Designing a minibinder against a NIPSNAP domain-containing protein

The chemical problem at this site is to cover a surface where aromatic and aliphatic side chains lie among charges of both signs. Burying the nonpolar groups is favorable, but burying a charge costs hydration unless the binder supplies a partner. The target is a NIPSNAP domain-containing protein from Planctomycetota, and the binder has 92 residues. All structures here are computed, and every change in binding is a prediction rather than a measurement.

Target sequence: MNCMLSRRLWMTALLAASTSVPALLGLSLASAPATCLAAESGAAAEQEYYELRIYRNTDPAQQKVVGEYVQQALLPALGRQGIDRIGVFTPTGETKDASLYVLIPYRSLDQLGQQNAALAEDKAYQSAAADFFALPKETPAYERIESRLMKAFAGMPVIELPAESQKKAPRIFELRIYESHNADKARLKVEMFNKGEIDIMKAVKMAPVFYGETLISNDAPNLTYLLSASDAAAHKEHWDAFRTHPDWDVMKKLDRYKDTVTKIHSVMLEPTAYSQI

Starting binder: GRKRRLRRRIRRIQFISKEVRRKLLKFADEGEEEIVEIILDYLEAFGHGLDEKEMEKLMDKPGDNPDVQSILRELAENDPDLARFLRRYRRR

Co-folded model of the target and the binder:
Amino acid sequence: MNCMLSRRLWMTALLAASTSVPALLGLSLASAPATCLAAESGAAAEQEYYELRIYRNTDPAQQKVVGEYVQQALLPALGRQGIDRIGVFTPTGETKDASLYVLIPYRSLDQLGQQNAALAEDKAYQSAAADFFALPKETPAYERIESRLMKAFAGMPVIELPAESQKKAPRIFELRIYESHNADKARLKVEMFNKGEIDIMKAVKMAPVFYGETLISNDAPNLTYLLSASDAAAHKEHWDAFRTHPDWDVMKKLDRYKDTVTKIHSVMLEPTAYSQI
Amino acid sequence: GRKRRLRRRIRRIQFISKEVRRKLLKFADEGEEEIVEIILDYLEAFGHGLDEKEMEKLMDKPGDNPDVQSILRELAENDPDLARFLRRYRRR
């Protein structure tokens, strides 16, 4: 896992030591150990990339069809590609939104870019997905897919699984998207999260799952993040604590971060039974 | 003075409509400085958490003012936290 994240050149010193093997057949020994040692020096987590894929469905029947495909074909296939911690969610509360939200973490953009070629060669995937892809255009499985590609914030470079997710206990999530009126203001709001807002959210038990700075979407610039709670009452308590936290009271008044958000979106979500978050 | 500083703060907010800006400037000119300050504090901290305690001050007597109602309705279109707050307050 970490070998790709630690391919950065900051390991050169360790690798150089490995390559000074004595003249006795040292060449045959240098290739494997040096590569592994370089990979292990990547203790600091590299920032992941996130795809938030939203299957837009007109009704619960489409949601069920897409959900079965995701559970039976997509998630196992992505697992075979080394992709885990995939979240799958449905909107909850007073809503008729039948969308299915899929959060897919990638260690690199290369991993994302190779996905379709790997699926094309995955016979288990093709077999499991055959009925899904056989649906005719008059009765499609979903209306459209909306996606955004994001880079994890430096302050939280990898997905963190909440305790309730690890236990498979009842849990809810809130997906929030903040729009900015230009890229510089979006950058400043991301900075605000990194410089303290994330730590405060964690301190008041908001149990964030990820924060993502949008690289590609049709509504950029923006950022997206996902919070978790055991239930609606806990979710409210966490927000109340955040809004009154003394460190937040200071930070939210800093002139540097004024005028950085122009619109907020919020979707309350619950995980499917097979969600890995 | 205070009026001049409030008008400057109103003009700095880039993401509000011309109508909200006009109403805020009118409140400032009419000496309704507390209404303006509460709304400006909200706008300057937009995206940084809704201060429900401060917003409650607008819901009492100022909440009867049609321009305050109109401003809050428009702001709530872009802020689900404010929208939920306003719905809860109407139930009280």

Each candidate is made from the working design, the best so far, and compared with it. Swaps always refer to binder residues.

1. Gly47Asp + His48Trp + Leu50Tyr is predicted to weaken binding greatly. In the starting binder, this loop hydrogen-bonds to target Lys189 through Gly47 and His48, and to target Arg243 through the Leu50 backbone. His48 also rests against target Met192, Trp248 and Lys252. The candidate cannot be placed reliably on the target. Three larger side chains may overcrowd the loop, but none can be blamed individually.

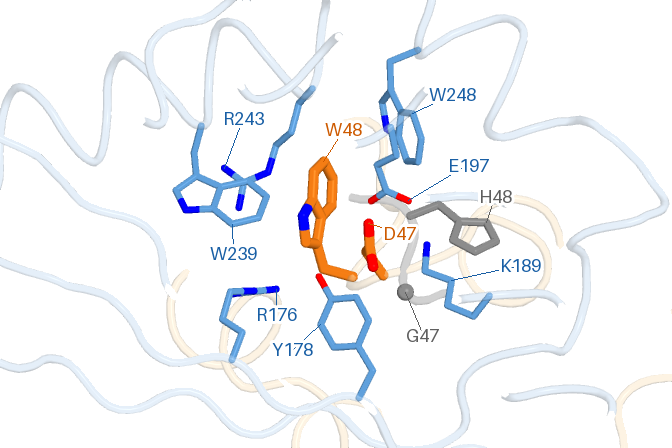
His48Trp and Gly47Asp laid onto the earlier pose near target Lys189, Arg243 and Trp248, with old side chains gray, new ones orange and target residues blue. Here and below, any dashes link polar atoms that lie close in one sampled model; the discussion ignores those that don't recur across predictions.

2. Phe15Met + Phe46Pro + Pro62His is predicted to be beneficial and becomes the working design. The binder shifts on the target. Phe46 lay along target residues Val261 to Ile264, whereas Pro46 sits against Met192, Lys252 and Tyr257. Its backbone hydrogen-bonds to target Lys189, which binder Gly47 and His48 release. Met15 keeps the contact with target Thr262 but loses Asp259, and position 62 has no lasting contact before or after. Proline may hold the loop in a useful shape, although the swaps share the credit.

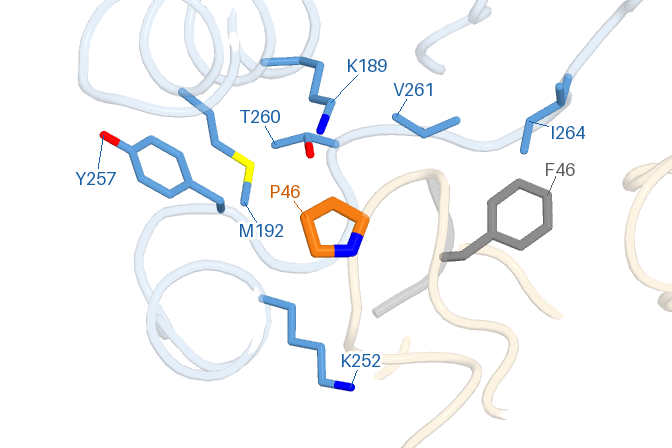
Phe46Pro with target Lys189, Met192, Lys252, Tyr257, Val261 and Ile264.

3. Ile13Leu + Gln14Glu + Asp81Met is expected to be a much weaker binder. Loop position 13 only grazes target Asp259 with either side chain. Glu14 loses the hydrogen bond that glutamine made to target His181 and brings a negative charge beside Asp259. In helix 6, Met81 leans on target Trp239 but cannot replace the aspartate's salt bridges to Arg176 and Arg243. Either change in charge could be costly.

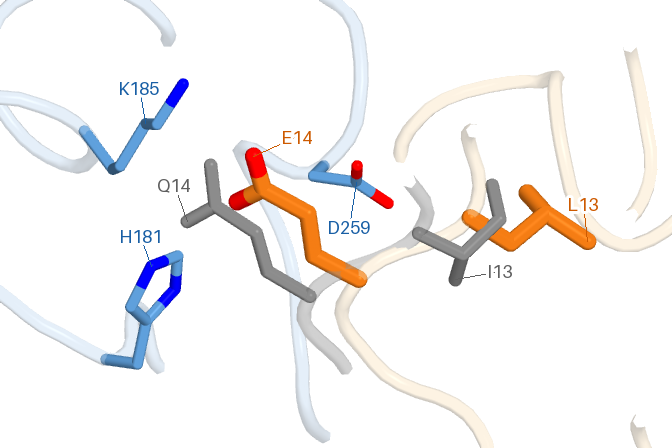
Gln14Glu and Ile13Leu with target His181, Lys185 and Asp259.

4. Glu44Ser is predicted to be strongly deleterious. Glu44, in helix 3, forms a salt bridge with target Lys258. Serine still touches that lysine and gains a backbone hydrogen bond to target Asp259, while binder Gln14 loses its hold on Asp259. The lost charge pair is the likeliest cause, since a short, neutral hydroxyl is a poor substitute for a carboxylate.

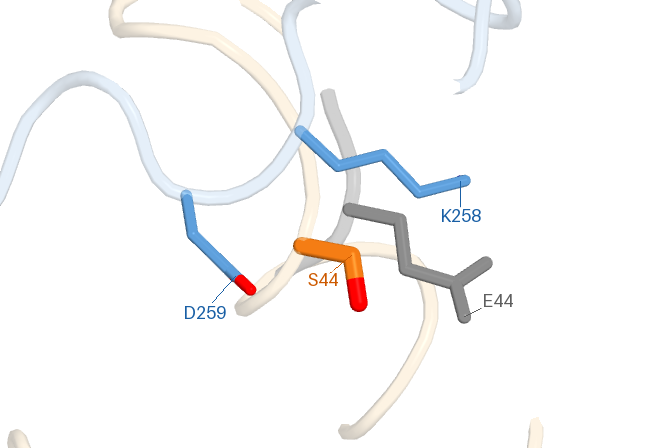
Glu44Ser with target Lys258 and Asp259.

5. Ala45Leu is inferior by the score. Both side chains at this loop position lie against target Lys252. Some contacts appear elsewhere, but binder Gln14 loses its backbone hydrogen bond to target Asp259, and binder Asp81 its salt bridge to target Arg243. The extra bulk may displace the binder without finding a new partner of its own.

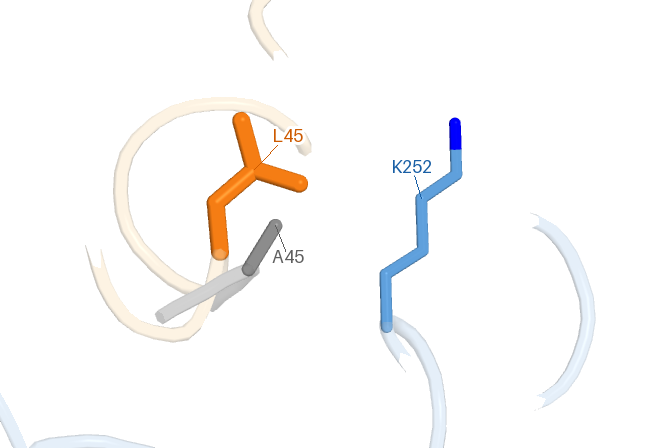
Ala45Leu with target Lys252.

6. Leu50Pro is predicted to strengthen binding and is carried forward. Either residue merely brushes target Arg243, so the effect is probably indirect. Binder Pro46 now reaches target Trp248, His48 regains its hydrogen bond to target Lys189, and Glu44 makes a backbone bond to target Asp259, while Gln14 and Ala45 lose contacts. Proline restricts backbone rotation and may preorganize the loop for binding.

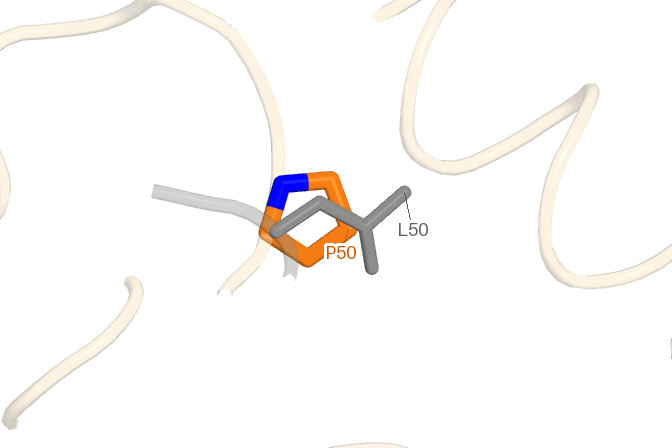
Leu50Pro, with no target residue close enough to be drawn.

7. Glu52Lys is predicted to be neutral, so the working design stays. Glu52, in helix 4, is only marginally in contact with target Arg243, and lysine finds no steady partner. Even a charge reversal can matter little at a residue so loosely engaged.

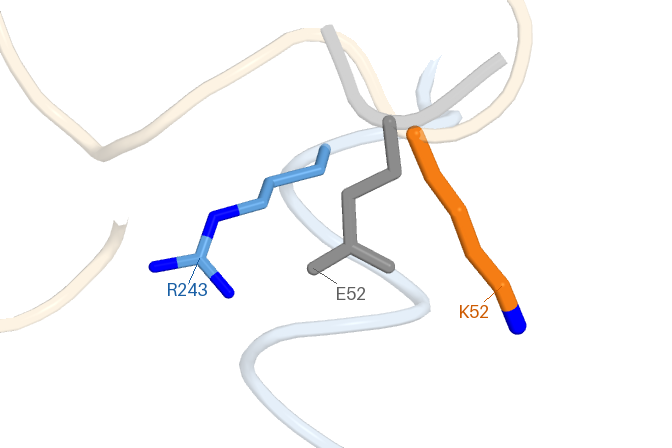
Glu52Lys with target Arg243.

8. Arg84Tyr leaves predicted binding about the same and is not kept. Arg84, in helix 6, hydrogen-bonds to target Ser266 but sits near the like charge of Arg176. Tyrosine has neither interaction and just skims target Lys236. The lost bond and the relieved repulsion may roughly cancel.

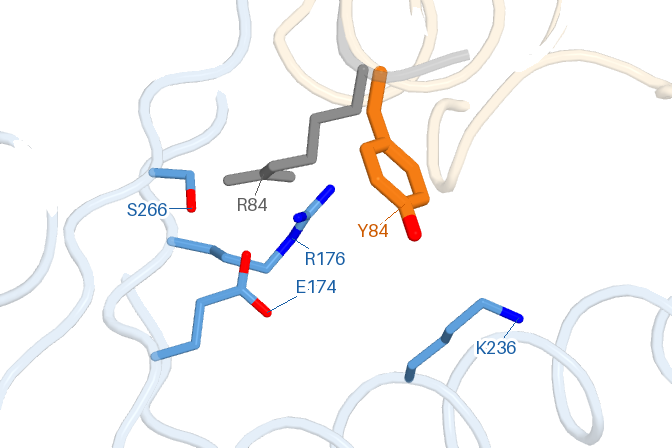
Arg84Tyr with target Glu174, Arg176, Lys236 and Ser266.

9. Asp81Glu is predicted to weaken binding sharply. Glutamate keeps the salt bridges to target Arg176 and Arg243 and remains near the like charge of Glu174, losing only the close packing against Arg243. The contacts hardly account for so large an effect. Perhaps the extra methylene forces a strained fit between the arginines.

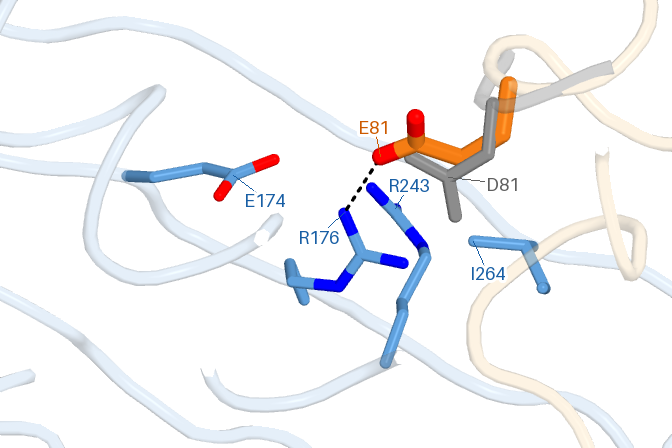
Asp81Glu with target Glu174, Arg176, Arg243 and Ile264.

10. Gln14Ser scores about level with the working design, which is retained. Gln14 by now only grazes target His181, whereas serine hydrogen-bonds to both His181 and Asp259. Such bonds can bring little net gain when they replace equally good bonds to water.

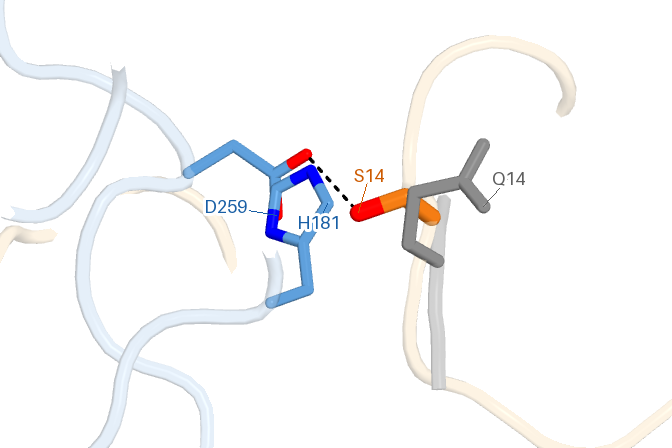
Gln14Ser with target His181 and Asp259.

11. Asp81Gln is far inferior by the score. The neutral amide makes a hydrogen bond to target Arg176 in place of the salt bridges to Arg176 and Arg243. Escaping the repulsion from target Glu174 does not appear to compensate. Together with the glutamate result, this suggests that length matters here, and probably charge too.

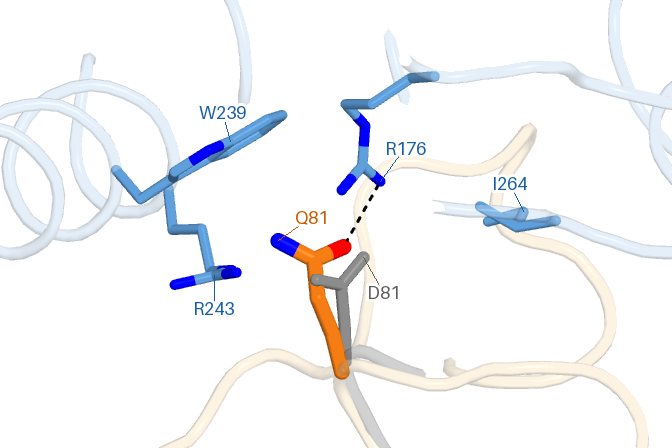
Asp81Gln with target Arg176, Trp239, Arg243 and Ile264.

12. Gly47Gln + Gly49Ser + Asp81Asn is predicted to be highly deleterious. No trustworthy binding pose emerges, so there are no new contacts to read. Binder Gly47 had lain lightly against target Tyr178, Trp248, Val261 and Ile264, and Gly49 near Arg243. Side chains there could crowd the loop or alter its turn, while asparagine removes the charge that paired with the target's arginines. These causes cannot be separated.

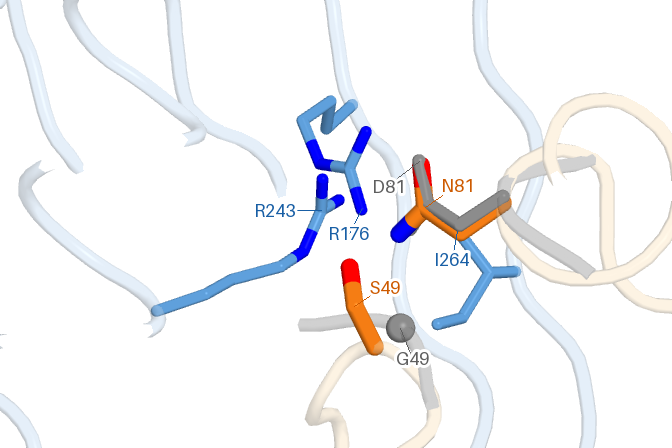
Asp81Asn and Gly49Ser laid onto the earlier pose, with target Arg176, Arg243 and Ile264.

13. With His48Glu, the candidate is expected to be a weaker binder. His48 nestles among target Tyr178, Phe193, Trp239, Phe242 and Trp248, and hydrogen-bonds to Tyr178, Lys189 and Glu197. Glutamate gains a salt bridge to Lys189, but loses Phe193 and faces the like charge of Glu197. Histidine probably suits this pocket because its flat ring can both donate and accept hydrogen bonds without burying a negative charge.

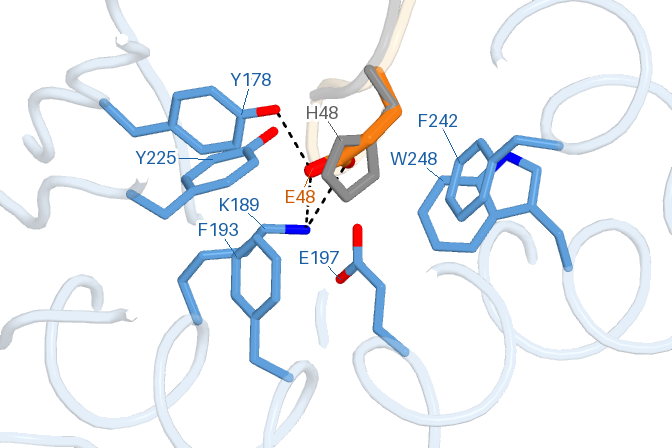
His48Glu with target Tyr178, Lys189, Phe193, Glu197, Phe242 and Trp248.

14. Gln14Arg makes no appreciable difference to predicted binding and is set aside. Arginine, like glutamine, has only a glancing contact with target His181. As with serine, the result suggests a tolerant position at the edge of the interface.

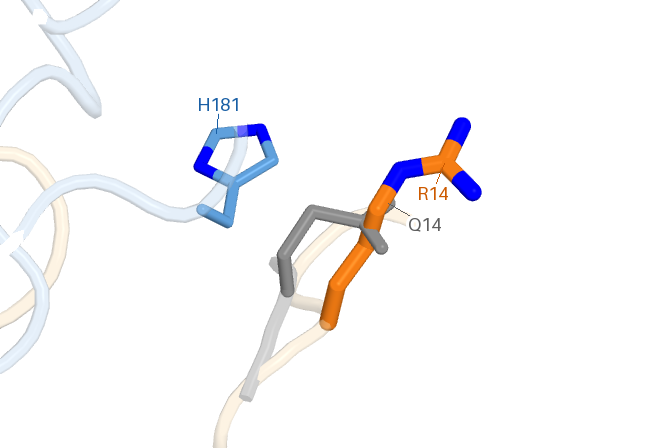
Gln14Arg with target His181.

15. His48Ile + Asp51Glu + Pro80Glu is predicted to weaken binding substantially. Isoleucine still lies against target Trp239, Phe242 and Trp248, but cannot make histidine's side-chain bonds to Tyr178, Lys189 and Glu197. Loop position 51 keeps its salt bridge to target Lys252. In helix 6, Glu80 trades proline's packing on target Ile264 for a backbone hydrogen bond, and neighboring Asp81 loses its salt bridge to target Arg243. Unsatisfied polar groups in the pocket are a plausible cost, though no swap is isolated here.

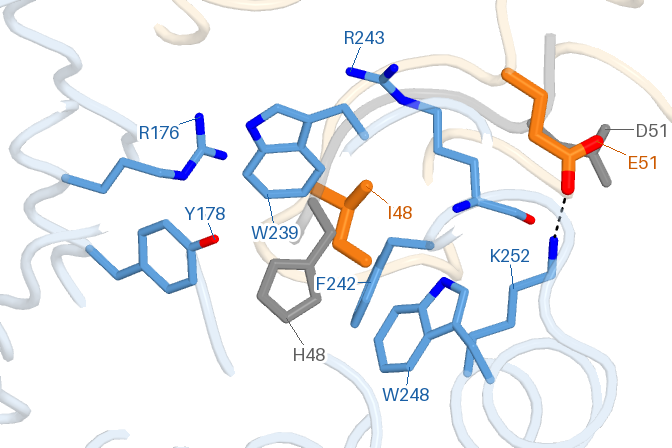
His48Ile and Asp51Glu with target Tyr178, Trp239, Phe242, Trp248 and Lys252.

16. Asp51Glu alone is superior by the score and joins the working design. The longer side chain preserves the salt bridge to target Lys252 and adds packing against Thr244, so reach may explain the gain. Binder Glu52 also pairs with target Lys236, and Gln14 and Ala45 recover contacts, while Glu44 loses its backbone bond to target Asp259. The previous candidate's loss therefore probably came from His48Ile, Pro80Glu or both.

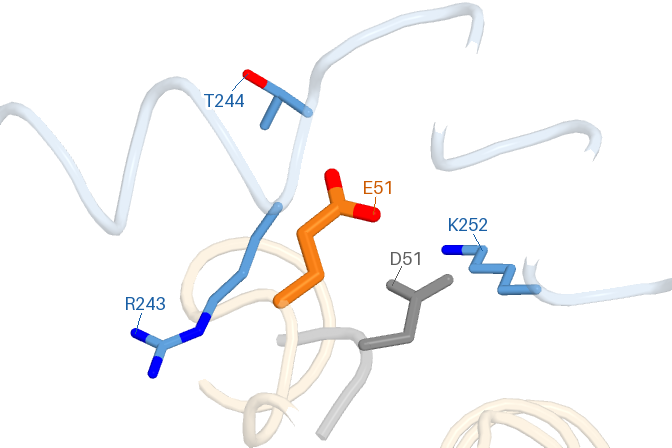
Asp51Glu with target Arg243, Thr244 and Lys252.

17. Pro46Asp is predicted to be deleterious. Aspartate keeps the backbone bond to target Lys189, adds a salt bridge to it, and hydrogen-bonds to Thr260 and Val261. However, it abandons proline's packing against target Met192, Lys252 and Tyr257. The new polar bonds apparently do not repay the loss of that packing and of the ring's rigidity.

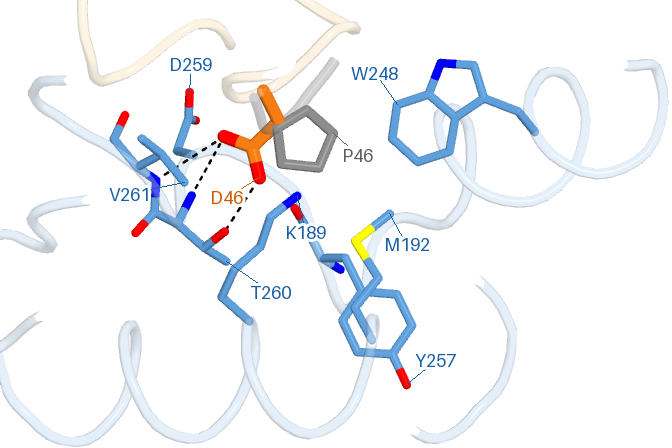
Pro46Asp with target Lys189, Met192, Tyr257, Thr260 and Val261.

The best design overall is candidate 16, which carries Phe15Met + Phe46Pro + Leu50Pro + Asp51Glu + Pro62His. It is predicted to bind far more strongly than the starting binder, and its interface is modelled with confidence.

Final binder: GRKRRLRRRIRRIQMISKEVRRKLLKFADEGEEEIVEIILDYLEAPGHGPEEKEMEKLMDKHGDNPDVQSILRELAENDPDLARFLRRYRRR

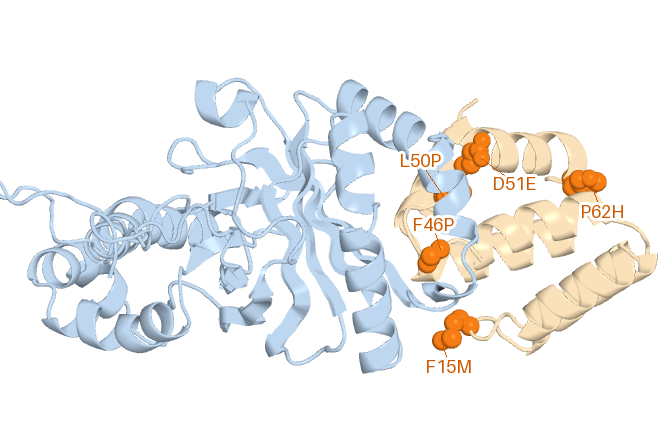
The whole final complex, with the target pale blue, the binder pale orange and the side chains that differ from the start as orange spheres.

For this target, the predictions favor a binder loop that places His48 in the aromatic pocket, bonded to target Tyr178, Lys189 and Glu197. Around it they favor proline at 46 against target Met192 and Tyr257, proline at 50, and a small residue at 45. Glycines 47 and 49 are safest retained, although neither is tested alone.

They also favor acids of the proper length facing the target's basic residues: Glu44 for Lys258, Glu51 for Lys252, and specifically Asp81 for Arg176 and Arg243. Binder Asn78 and Pro80 add contacts along the target strand around Ile264. Positions 14, 52 and 84 tolerate the single swaps tried. The changes to avoid are neutralizing Glu44, replacing Asp81 even with glutamate, adding bulk at 45, and putting an acid at 46 or 48, even when it gains a salt bridge.